Scientist: The target is a transcriptional regulator from Pseudomonadota, possibly just one domain of it: MEALERGQTPDAYFGIGFADLPQLLSTFTPRRWELLKCLSERGPMAVAELARALGRDYKNVHGDIAALSAWMAVARDADGRVSVPWDELDLRVPLQHQAA

The starting nanobody, numbered sequentially along its chain, is: QVQLQESGGGLVQAGGSLRLSCAVSGSSFSNFNLGWYRQAPGKQREFVASIKRRGTAYYRDSVKGRFTISRDNAKNTVYLQMNSLKPEDTAVYYCNALDVSLRGRSELQDYWGQGTQVTVSS

Structure prediction before any mutation:
């Protein structure tokens, strides 16, 4: 699923379209949302720093980062720091199937 | 081609101030999240400050309240105002630009400057 870009000036957010609600909920779990909020509030940091900030196991946080990065909700820089590059996320779930 | 050029570094006494500038060439500045990083000899490069397209700013804890990042989209320039400088702020400071436009629709692209030396003497 490709990320959708949209916005006003300046364009500071993008949208993620999901096929259905189960896909959204399995991607943006409560723990992953807490991770996104922490990272969005505190800015770029190492994954180990993020794990300590969240009080969570590094391996689980690393896995959440990988999952969120696959949807472009989180980015990594060349030094391995993670950040949320967007000002907001538009998450969409169609209630009626639409042709591709 | 996107190129970043830092300026404004130098030697300053502790407690002093410096203003770094990073001029970004190219047509995409308004689509960038911008940042400043620093590297002291023998240490890993570390995050200092960043500013998103819409102006939200983030700071490393050790510089909060002393440093201010700002951007001027009309001049394609990002600034780092550094006040109350300490010897531990001594480093080469690098400008970074992250293109978040997705006009190529594949991946985020970042660019780095060459760096400018900041030396804070006690």
């Amino acid at each position: 699923m490709e990320a959708l870009e949209r916005g006003q000036t300046p364009d500071a957010y993008f949208g993620i379209g999901f096929a259905d609600l189960p896909q959204l909920l399995s991607t943006f779990t409560p723990r992953r949302w807490e991770l996104l909020k922490c990272l969005s509030e505190r800015g770029p940091m190492a994954v180990a720093e993020l794990a300590r900030a969240l009080g969570r196991d590094y391996k689980n946080v690393h896995g959440d980062i990988a999952a969120l990065s696959a949807w472009m909700a989180v980015a990594r820089d060349a030094d391995g720091r993670v950040s949320v590059p967007w000002d907001e996320l538009d998450l969409r779930v169609p209630l009626q199937h639409q042709a591709a | 081609q996107v190129q970043l050029q830092e300026s404004g570094g130098g030697l300053v006494q502790a407690g002093g101030s410096l203003r770094l500038s990073c001029a970004v060439s190219g047509s995409s500045f308004s689509n960038f999240n911008l940042g400043w990083y620093r590297q002291a000899p023998g240490k890993q490069r570390e995050f200092v400050a960043s500013i998103k397209r819409r102006g939200t700013a983030y700071y490393r804890d050790s510089v909060k309240g002393r440093f201010t990042i700002s951007r001027d989209n009309a001049k394609n320039t990002v600034y780092l105002q550094m006040n109350s400088l300490k010897p531990e702020d001594t480093a080469v400071y690098y400008c970074n630009a992250l293109d978040v436009s997705l006009r190529g629709r594949s991946e985020l692209q970042d660019y780095w400057g060459q760096g400018t030396q900041v030396t804070v003497s006690s």

Colleague: Every effect we discuss is computed from a predicted interface, so neither structures nor outcomes are measured.

Scientist: What does Lys52→Ala do in the binder's CDR2?

Colleague: It is predicted to weaken binding greatly. Lys52 hydrogen-bonds to the backbone of target Val84 and Trp86 and lies against the tryptophan. Alanine has neither the reach nor the charged tip for that, and the mutant has no reliable docking position. The starting design remains the running best.

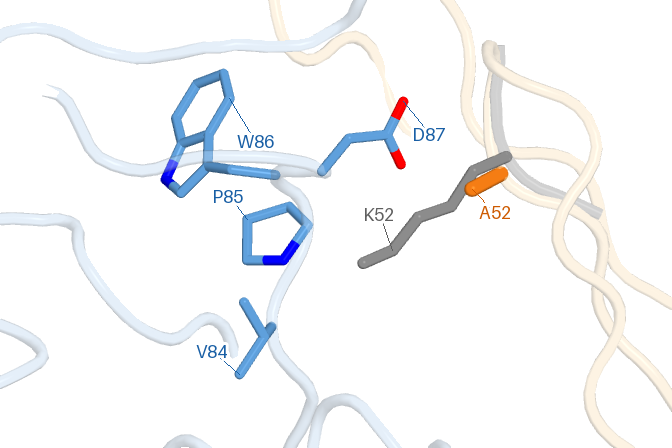
Lys52→Ala near target Val84, Pro85, Trp86 and Asp87, with the old side chain gray, the new one orange and the target's residues blue. Each close-up shows one of several predicted models, with close polar atoms joined by dashes; only those that persist from model to model count as bonds in the text.

Scientist: And Leu98→Phe, in CDR3?

Colleague: Predicted binding stays about the same, so leucine stays. Leu98 only grazes target Pro85, whereas the larger ring rests on target Ala75, Arg76 and Asp77. Binder Asp110 also gains a hydrogen bond to the backbone of target Ala78. These extra contacts bring no clear benefit.

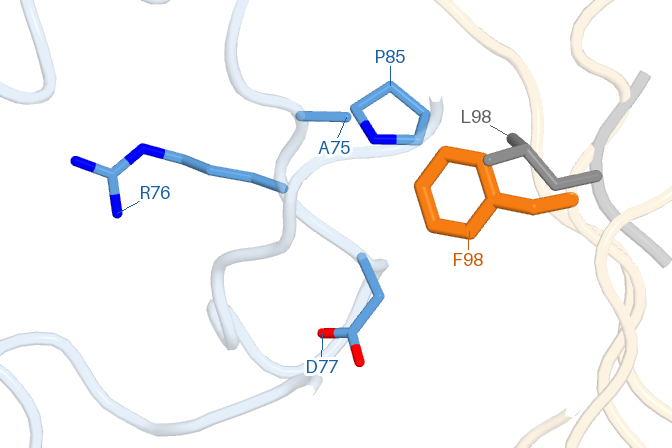
Leu98→Phe with target Ala75, Arg76, Asp77 and Pro85.

Scientist: What about Ser101→Lys in the same loop?

Colleague: That is computed to be unfavorable and is dropped. Neither serine nor lysine keeps a steady contact with the target, and binder Arg54 actually gains a salt bridge with target Asp11. The contacts don't explain the loss.

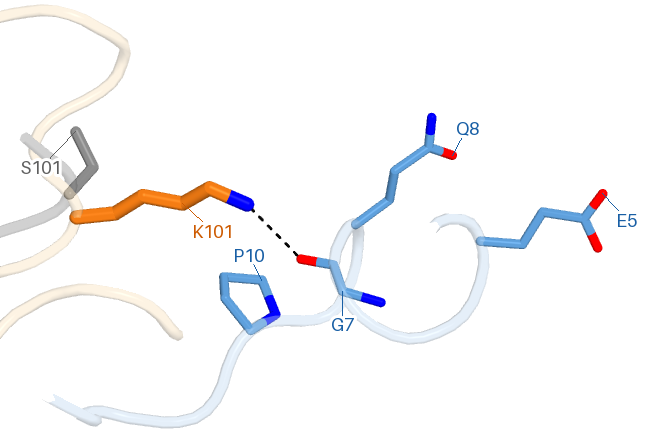
Ser101→Lys with target Glu5, Gly7, Gln8 and Pro10.

Scientist: Suppose Arg53→Gly in CDR2 comes together with Ser101→Gly.

Colleague: The pair is predicted to weaken binding, and the placement becomes uncertain. Arg53 normally hydrogen-bonds to the backbone of target Asp11 and leans on Asp11 and Ala12, while Ser101 has no steady partner. Losing the arginine could matter, as could loosening two loops with glycine, but this mutant can't separate those causes.

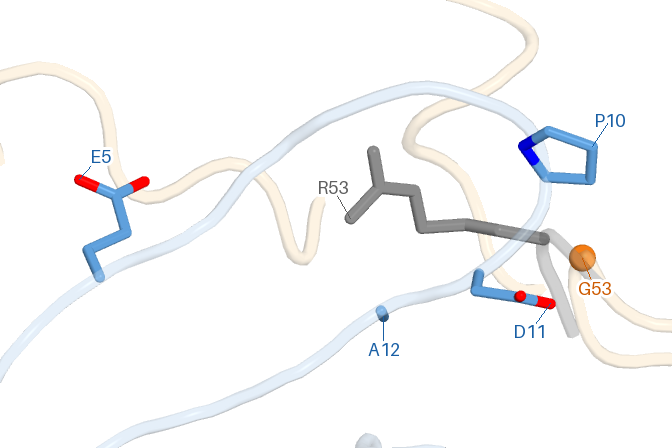
Arg53→Gly with target Glu5, Pro10, Asp11 and Ala12.

Scientist: How do Arg54→Pro in CDR2 and Leu98→Pro fare together?

Colleague: They are computed to be strongly unfavorable, with no dependable pose. Binder Arg54 lies against target Asp87 and forms a salt bridge with Glu88, while Leu98 makes only its light contact with Pro85. Proline removes the arginine's charge and constrains the backbone at both sites, so either change could be responsible. The starting design is still the running best.

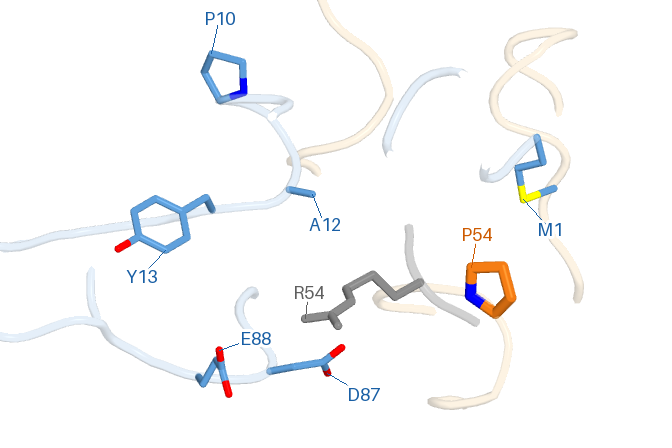
Arg54→Pro with target Pro10, Ala12, Tyr13, Asp87 and Glu88.

Scientist: What happens with Tyr58→Ala in CDR2?

Colleague: It is predicted to strengthen binding and becomes the running best. The tyrosine covers target Ser40 through Gly43, at the end of a helix, and hydrogen-bonds to the Ser40 backbone. Alanine only brushes that stretch, but other binder residues gain: Phe47 meets target Gly43, and Lys52 bonds to Ser40 and rests against Asp87. Removing the ring may let those neighbors settle closer.

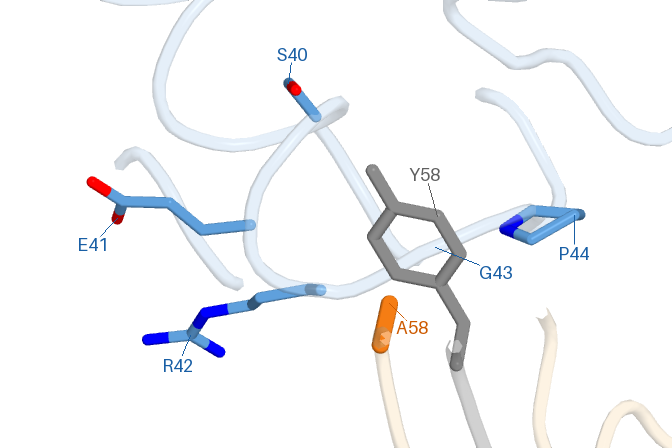
Tyr58→Ala beside target Ser40, Glu41, Arg42, Gly43 and Pro44.

Scientist: On that background, what about Asn31→Tyr and Asn33→Phe in CDR1?

Colleague: Together they are computed to be favorable, and both enter the running best. Tyr31 rests on target Pro10, which the asparagine hardly reaches. Phe33 trades a hydrogen bond to the target's Pro85 backbone for packing against Pro44, Ser83 and Pro85. Binder Leu98 and Val100 also pack onto Pro85, while Leu108 leaves it and Lys52 loses its bond to Val84. Aromatic faces generally suit proline rings, though this mutant alone can't assign the credit.

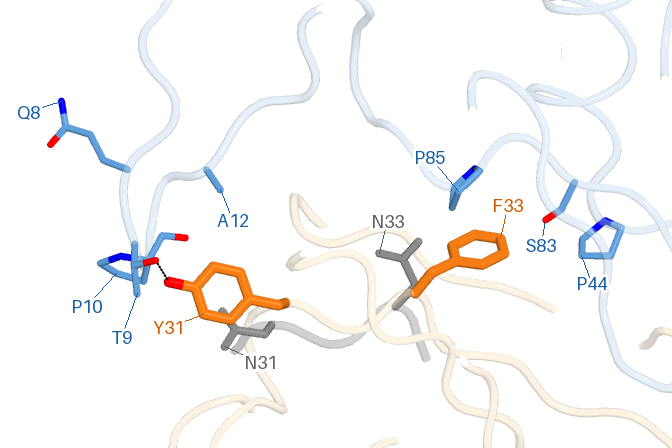
Asn31→Tyr and Asn33→Phe with target Pro10, Pro44, Ser83 and Pro85.

Scientist: And Phe33→Glu combined with Asp110→Pro in CDR3?

Colleague: Predicted binding weakens sharply, and no convincing pose emerges. Glutamate would put a charge where the phenylalanine covers the target's Pro44 and Pro85. Binder Asp110 only skims target Asp77 and Ala78, but proline there could distort CDR3. Either might do the damage, and neither is kept.

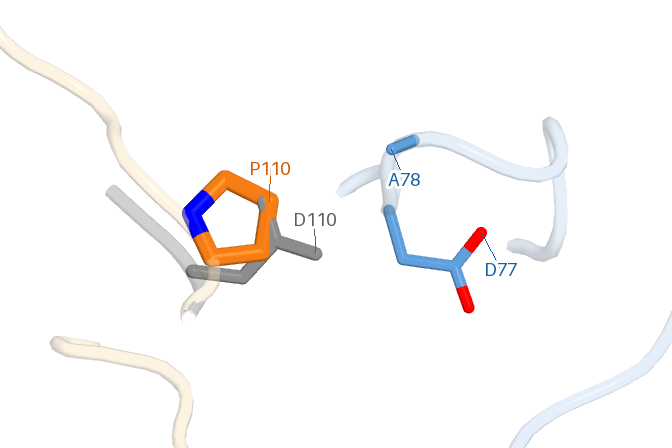
Asp110→Pro laid onto the earlier design's pose, near target Asp77 and Ala78.

Scientist: What do Ser106→Ile and Asp110→Asn do, both in CDR3?

Colleague: This mutant is computed to be unfavorable, so it is set aside. Ser106 faintly touches target Met72, and isoleucine finds no steady partner. Asn110 stays as lightly in contact with target Asp77 and Ala78 as the aspartate. Binder Tyr31 also slips off target Pro10, but these small shifts don't establish a cause.

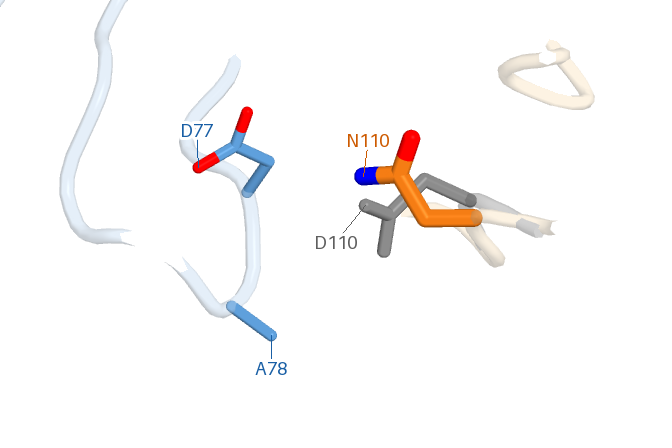
Asp110→Asn beside target Asp77 and Ala78.

Scientist: Take Tyr31→Arg with Arg54→Asp.

Colleague: That combination is predicted to weaken binding substantially and is discarded. Arg31 exchanges the tyrosine's contact with target Pro10 for a salt bridge with Asp11. Asp54 keeps the backbone hydrogen bond to target Asp87, but loses the salt bridge with Glu88 and puts a negative charge next to Asp87. Binder Lys52 loses its packing on Asp87 too. Repulsion at this acidic patch is a plausible cause, though neither change is tested alone.

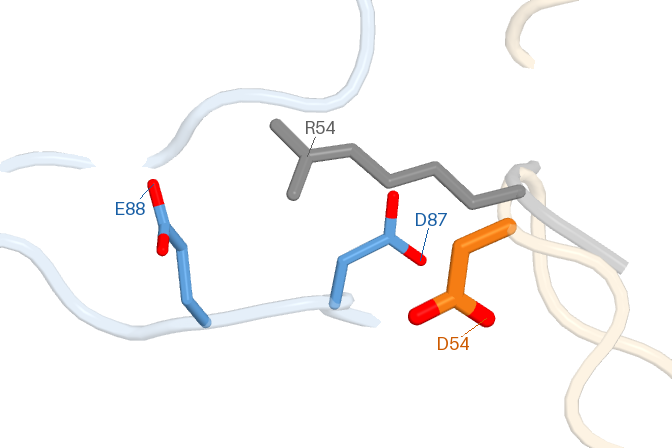
Arg54→Asp beside target Asp87 and Glu88.

Scientist: How about Val100→Thr in CDR3?

Colleague: The change is computed to be favorable, giving a new running best. Both side chains sit against target Pro85 and Trp86. Threonine keeps valine's branched shape and replaces a methyl with a hydroxyl, which might suit a partly exposed site. No new hydrogen bond to the target appears, though, so the contacts leave the gain unexplained.

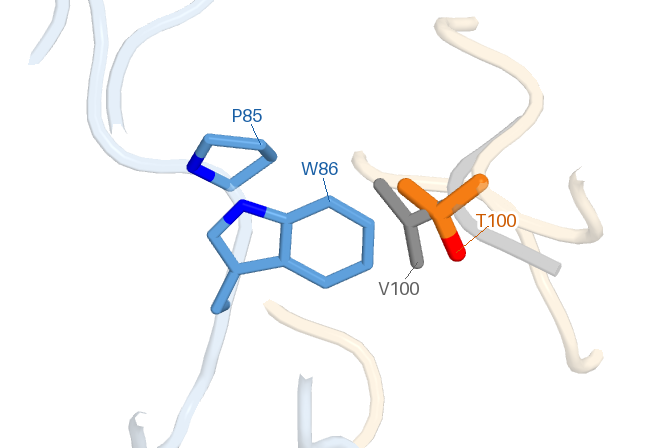
Val100→Thr against target Pro85 and Trp86.

Scientist: With Thr100 in place, what about Lys52→Val plus Leu108→Val in CDR3?

Colleague: A large weakening of binding is predicted, with no trustworthy placement. In the running best, Lys52 hydrogen-bonds to target Ser40 and the Trp86 backbone, and packs along Trp86 and Asp87. Leu108 nestles against target Met72, Ala75 and Trp86. Valine is shorter than either and cannot supply the lysine's bonds, so both changes could contribute.

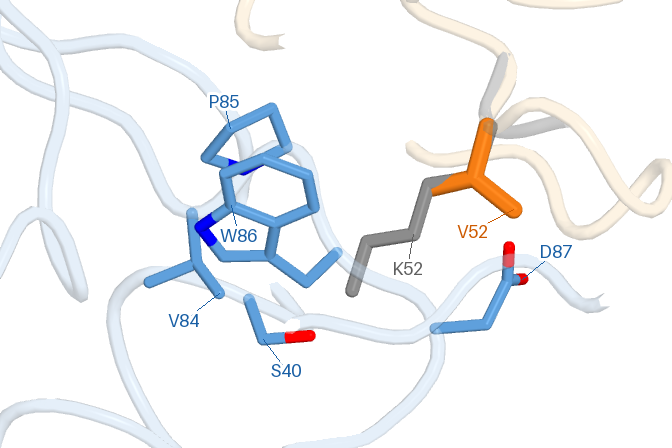
Lys52→Val laid onto the earlier design's pose, with target Ser40, Val84, Pro85, Trp86 and Asp87.

Scientist: What if we just revert position 31, with Tyr31→Asn?

Colleague: The computed effect is essentially neutral, and the running best keeps tyrosine. In this background, both residues make only glancing contact with target Pro10. Since the tyrosine seems dispensable here, Phe33 is the likelier source of the earlier CDR1 gain.

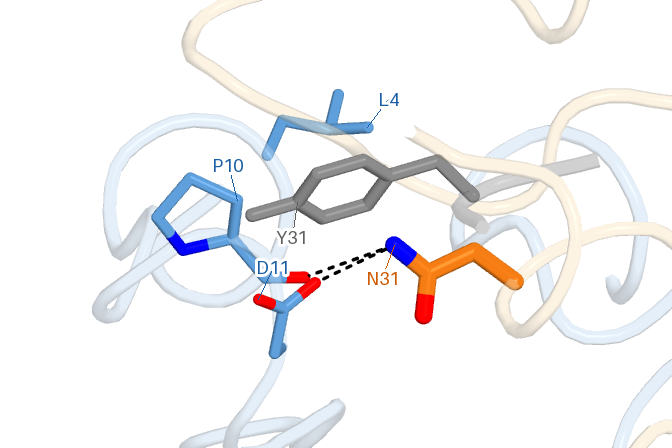
Tyr31→Asn with target Leu4, Pro10 and Asp11.

Scientist: And Ala58→Lys?

Colleague: It is computed to be highly unfavorable, and the mutant finds no reliable pose. Ala58 now fits against target Arg42, so lysine would bring a long, positive side chain up to another positive one. Tyrosine also does worse than alanine here, which suggests limited room, perhaps compounded by repulsion for lysine. Alanine stays.

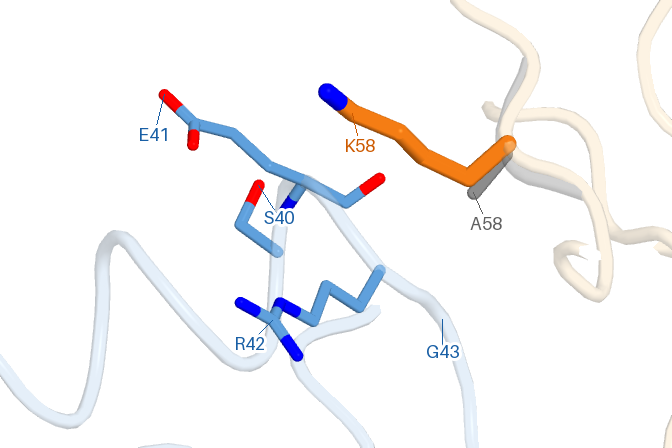
Ala58→Lys laid onto the earlier design's pose, beside target Ser40, Glu41, Arg42 and Gly43.

Scientist: Next door in CDR2, what does Tyr59→Phe do?

Colleague: It leaves predicted binding about where it is and isn't adopted. Either ring only just reaches target Arg42, so the tyrosine's hydroxyl appears to add little to the interface.

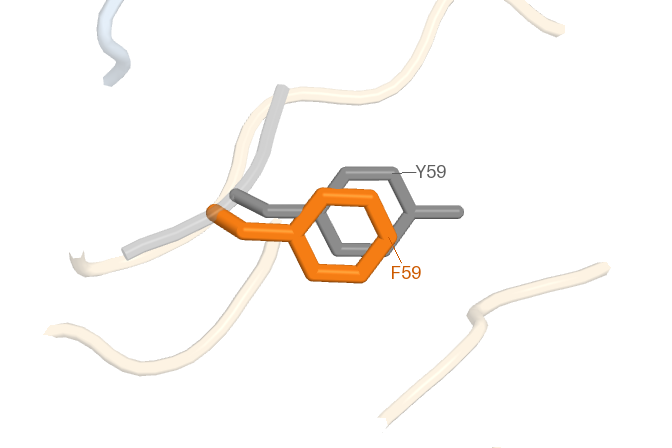
Tyr59→Phe, with no target residue close enough to be drawn.

Scientist: What about Lys52→Val by itself?

Colleague: Alone, it is predicted to weaken binding severely, again without a credible pose. Valine cannot replace the lysine's bonds to target Ser40 and the Trp86 backbone. This change is therefore enough for a large loss without Leu108→Val. Alanine fares similarly, suggesting that the site needs lysine's length and polar tip.

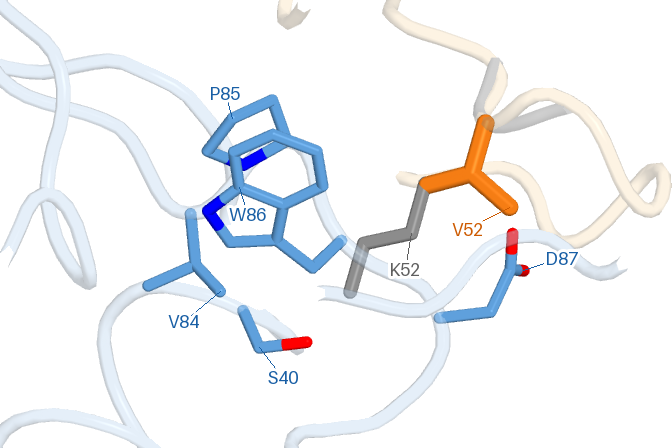
Lys52→Val laid onto the earlier design's pose, near target Ser40, Val84, Pro85, Trp86 and Asp87.

Scientist: How does Asp110→Glu fare?

Colleague: It is computed to make little difference, so aspartate stays. In the running best, Asp110 lies against target Asp77 and hydrogen-bonds to the backbone of Ala78. Glutamate preserves both contacts. It also brings its negative charge close to Asp77, at no evident net cost.

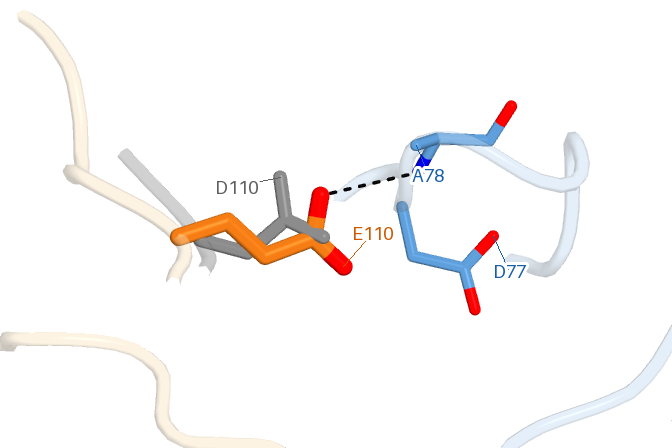
Asp110→Glu beside target Asp77 and Ala78.

Scientist: Does Leu98→Phe behave any differently in the present background?

Colleague: No, predicted binding is again roughly unchanged, and leucine is retained. The ring trades target Pro85 for Ala75, Arg76 and Asp77. Binder Arg53 gains packing on target Asp11, and binder Trp112 on Asp77. However, binder Ala58 loses target Arg42, Leu102 loses target Phe14 and Trp86, and Asp110 comes close to the like-charged Asp77. The gains and losses may simply cancel.

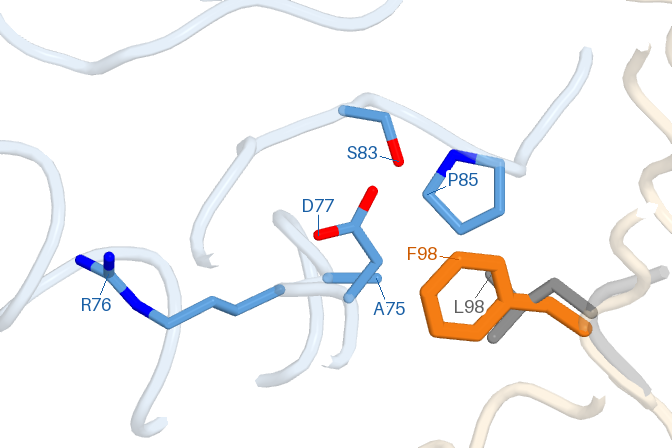
Leu98→Phe with target Ala75, Arg76, Asp77, Ser83 and Pro85.

Scientist: And Leu108→Ile?

Colleague: That is computed to be about neutral and isn't carried forward. Isoleucine keeps the contact with target Trp86 but gives up Met72 and Ala75. Binder Leu98 comes off target Pro85, while Asp110 gains packing on target Ala78. The position seems to tolerate a different hydrophobic shape of the same size.

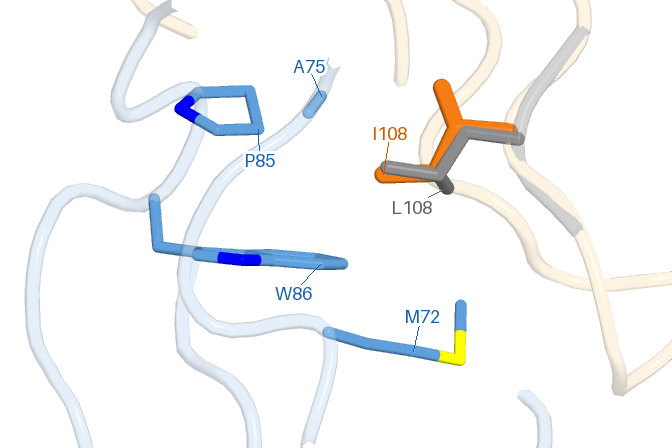
Leu108→Ile with target Met72, Ala75, Pro85 and Trp86.

Scientist: Which design comes out best overall?

Colleague: The one carrying Asn31→Tyr, Asn33→Phe, Tyr58→Ala and Val100→Thr. It is predicted to bind far more strongly than the start, and its modelled interface is confident. Its sequence is: QVQLQESGGGLVQAGGSLRLSCAVSGSSFSYFFLGWYRQAPGKQREFVASIKRRGTAAYRDSVKGRFTISRDNAKNTVYLQMNSLKPEDTAVYYCNALDTSLRGRSELQDYWGQGTQVTVSS

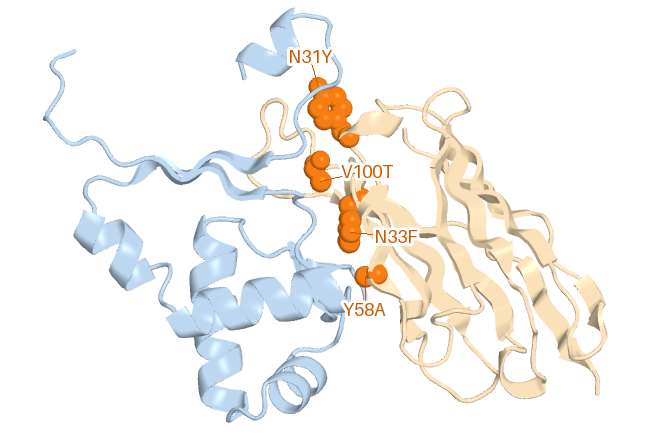
The whole final complex, with the target pale blue, the binder pale orange and the side chains that differ from the start as orange spheres.

Scientist: So what does this target want from a binder?

Colleague: The predictions favor nonpolar cover around the target's Pro85 and Trp86, flanked by polar contacts. Binder Phe33 spans target Pro44, Ser83 and Pro85, and Leu98, Thr100, Leu102 and Leu108 surround the Pro85 and Trp86 loop, with threonine preferred to valine at 100. The clearest requirement is binder Lys52, whose long side chain reaches target Ser40 and the Trp86 backbone. Position 58 does best small, facing target Arg42.

Binder Arg53 and Arg54 suit the target's acidic Asp11, Asp87 and Glu88, although the evidence comes only from paired changes. In the framework, Tyr37 and Arg45 meet target Arg81, Arg45 pairs with Asp79, and Phe47 covers Gly43 and Pro44, but no mutant tests these.

The predictions argue against a short nonpolar residue at binder position 52, a bulky one at 58, and lysine at 101. More tentatively, they discourage acidic residues at 33 or 54 and prolines or glycines at the loop positions tried. The substitutions tried alone at 31, 59, 98, 108 and 110 make little difference, so an added contact is no guarantee of stronger predicted binding.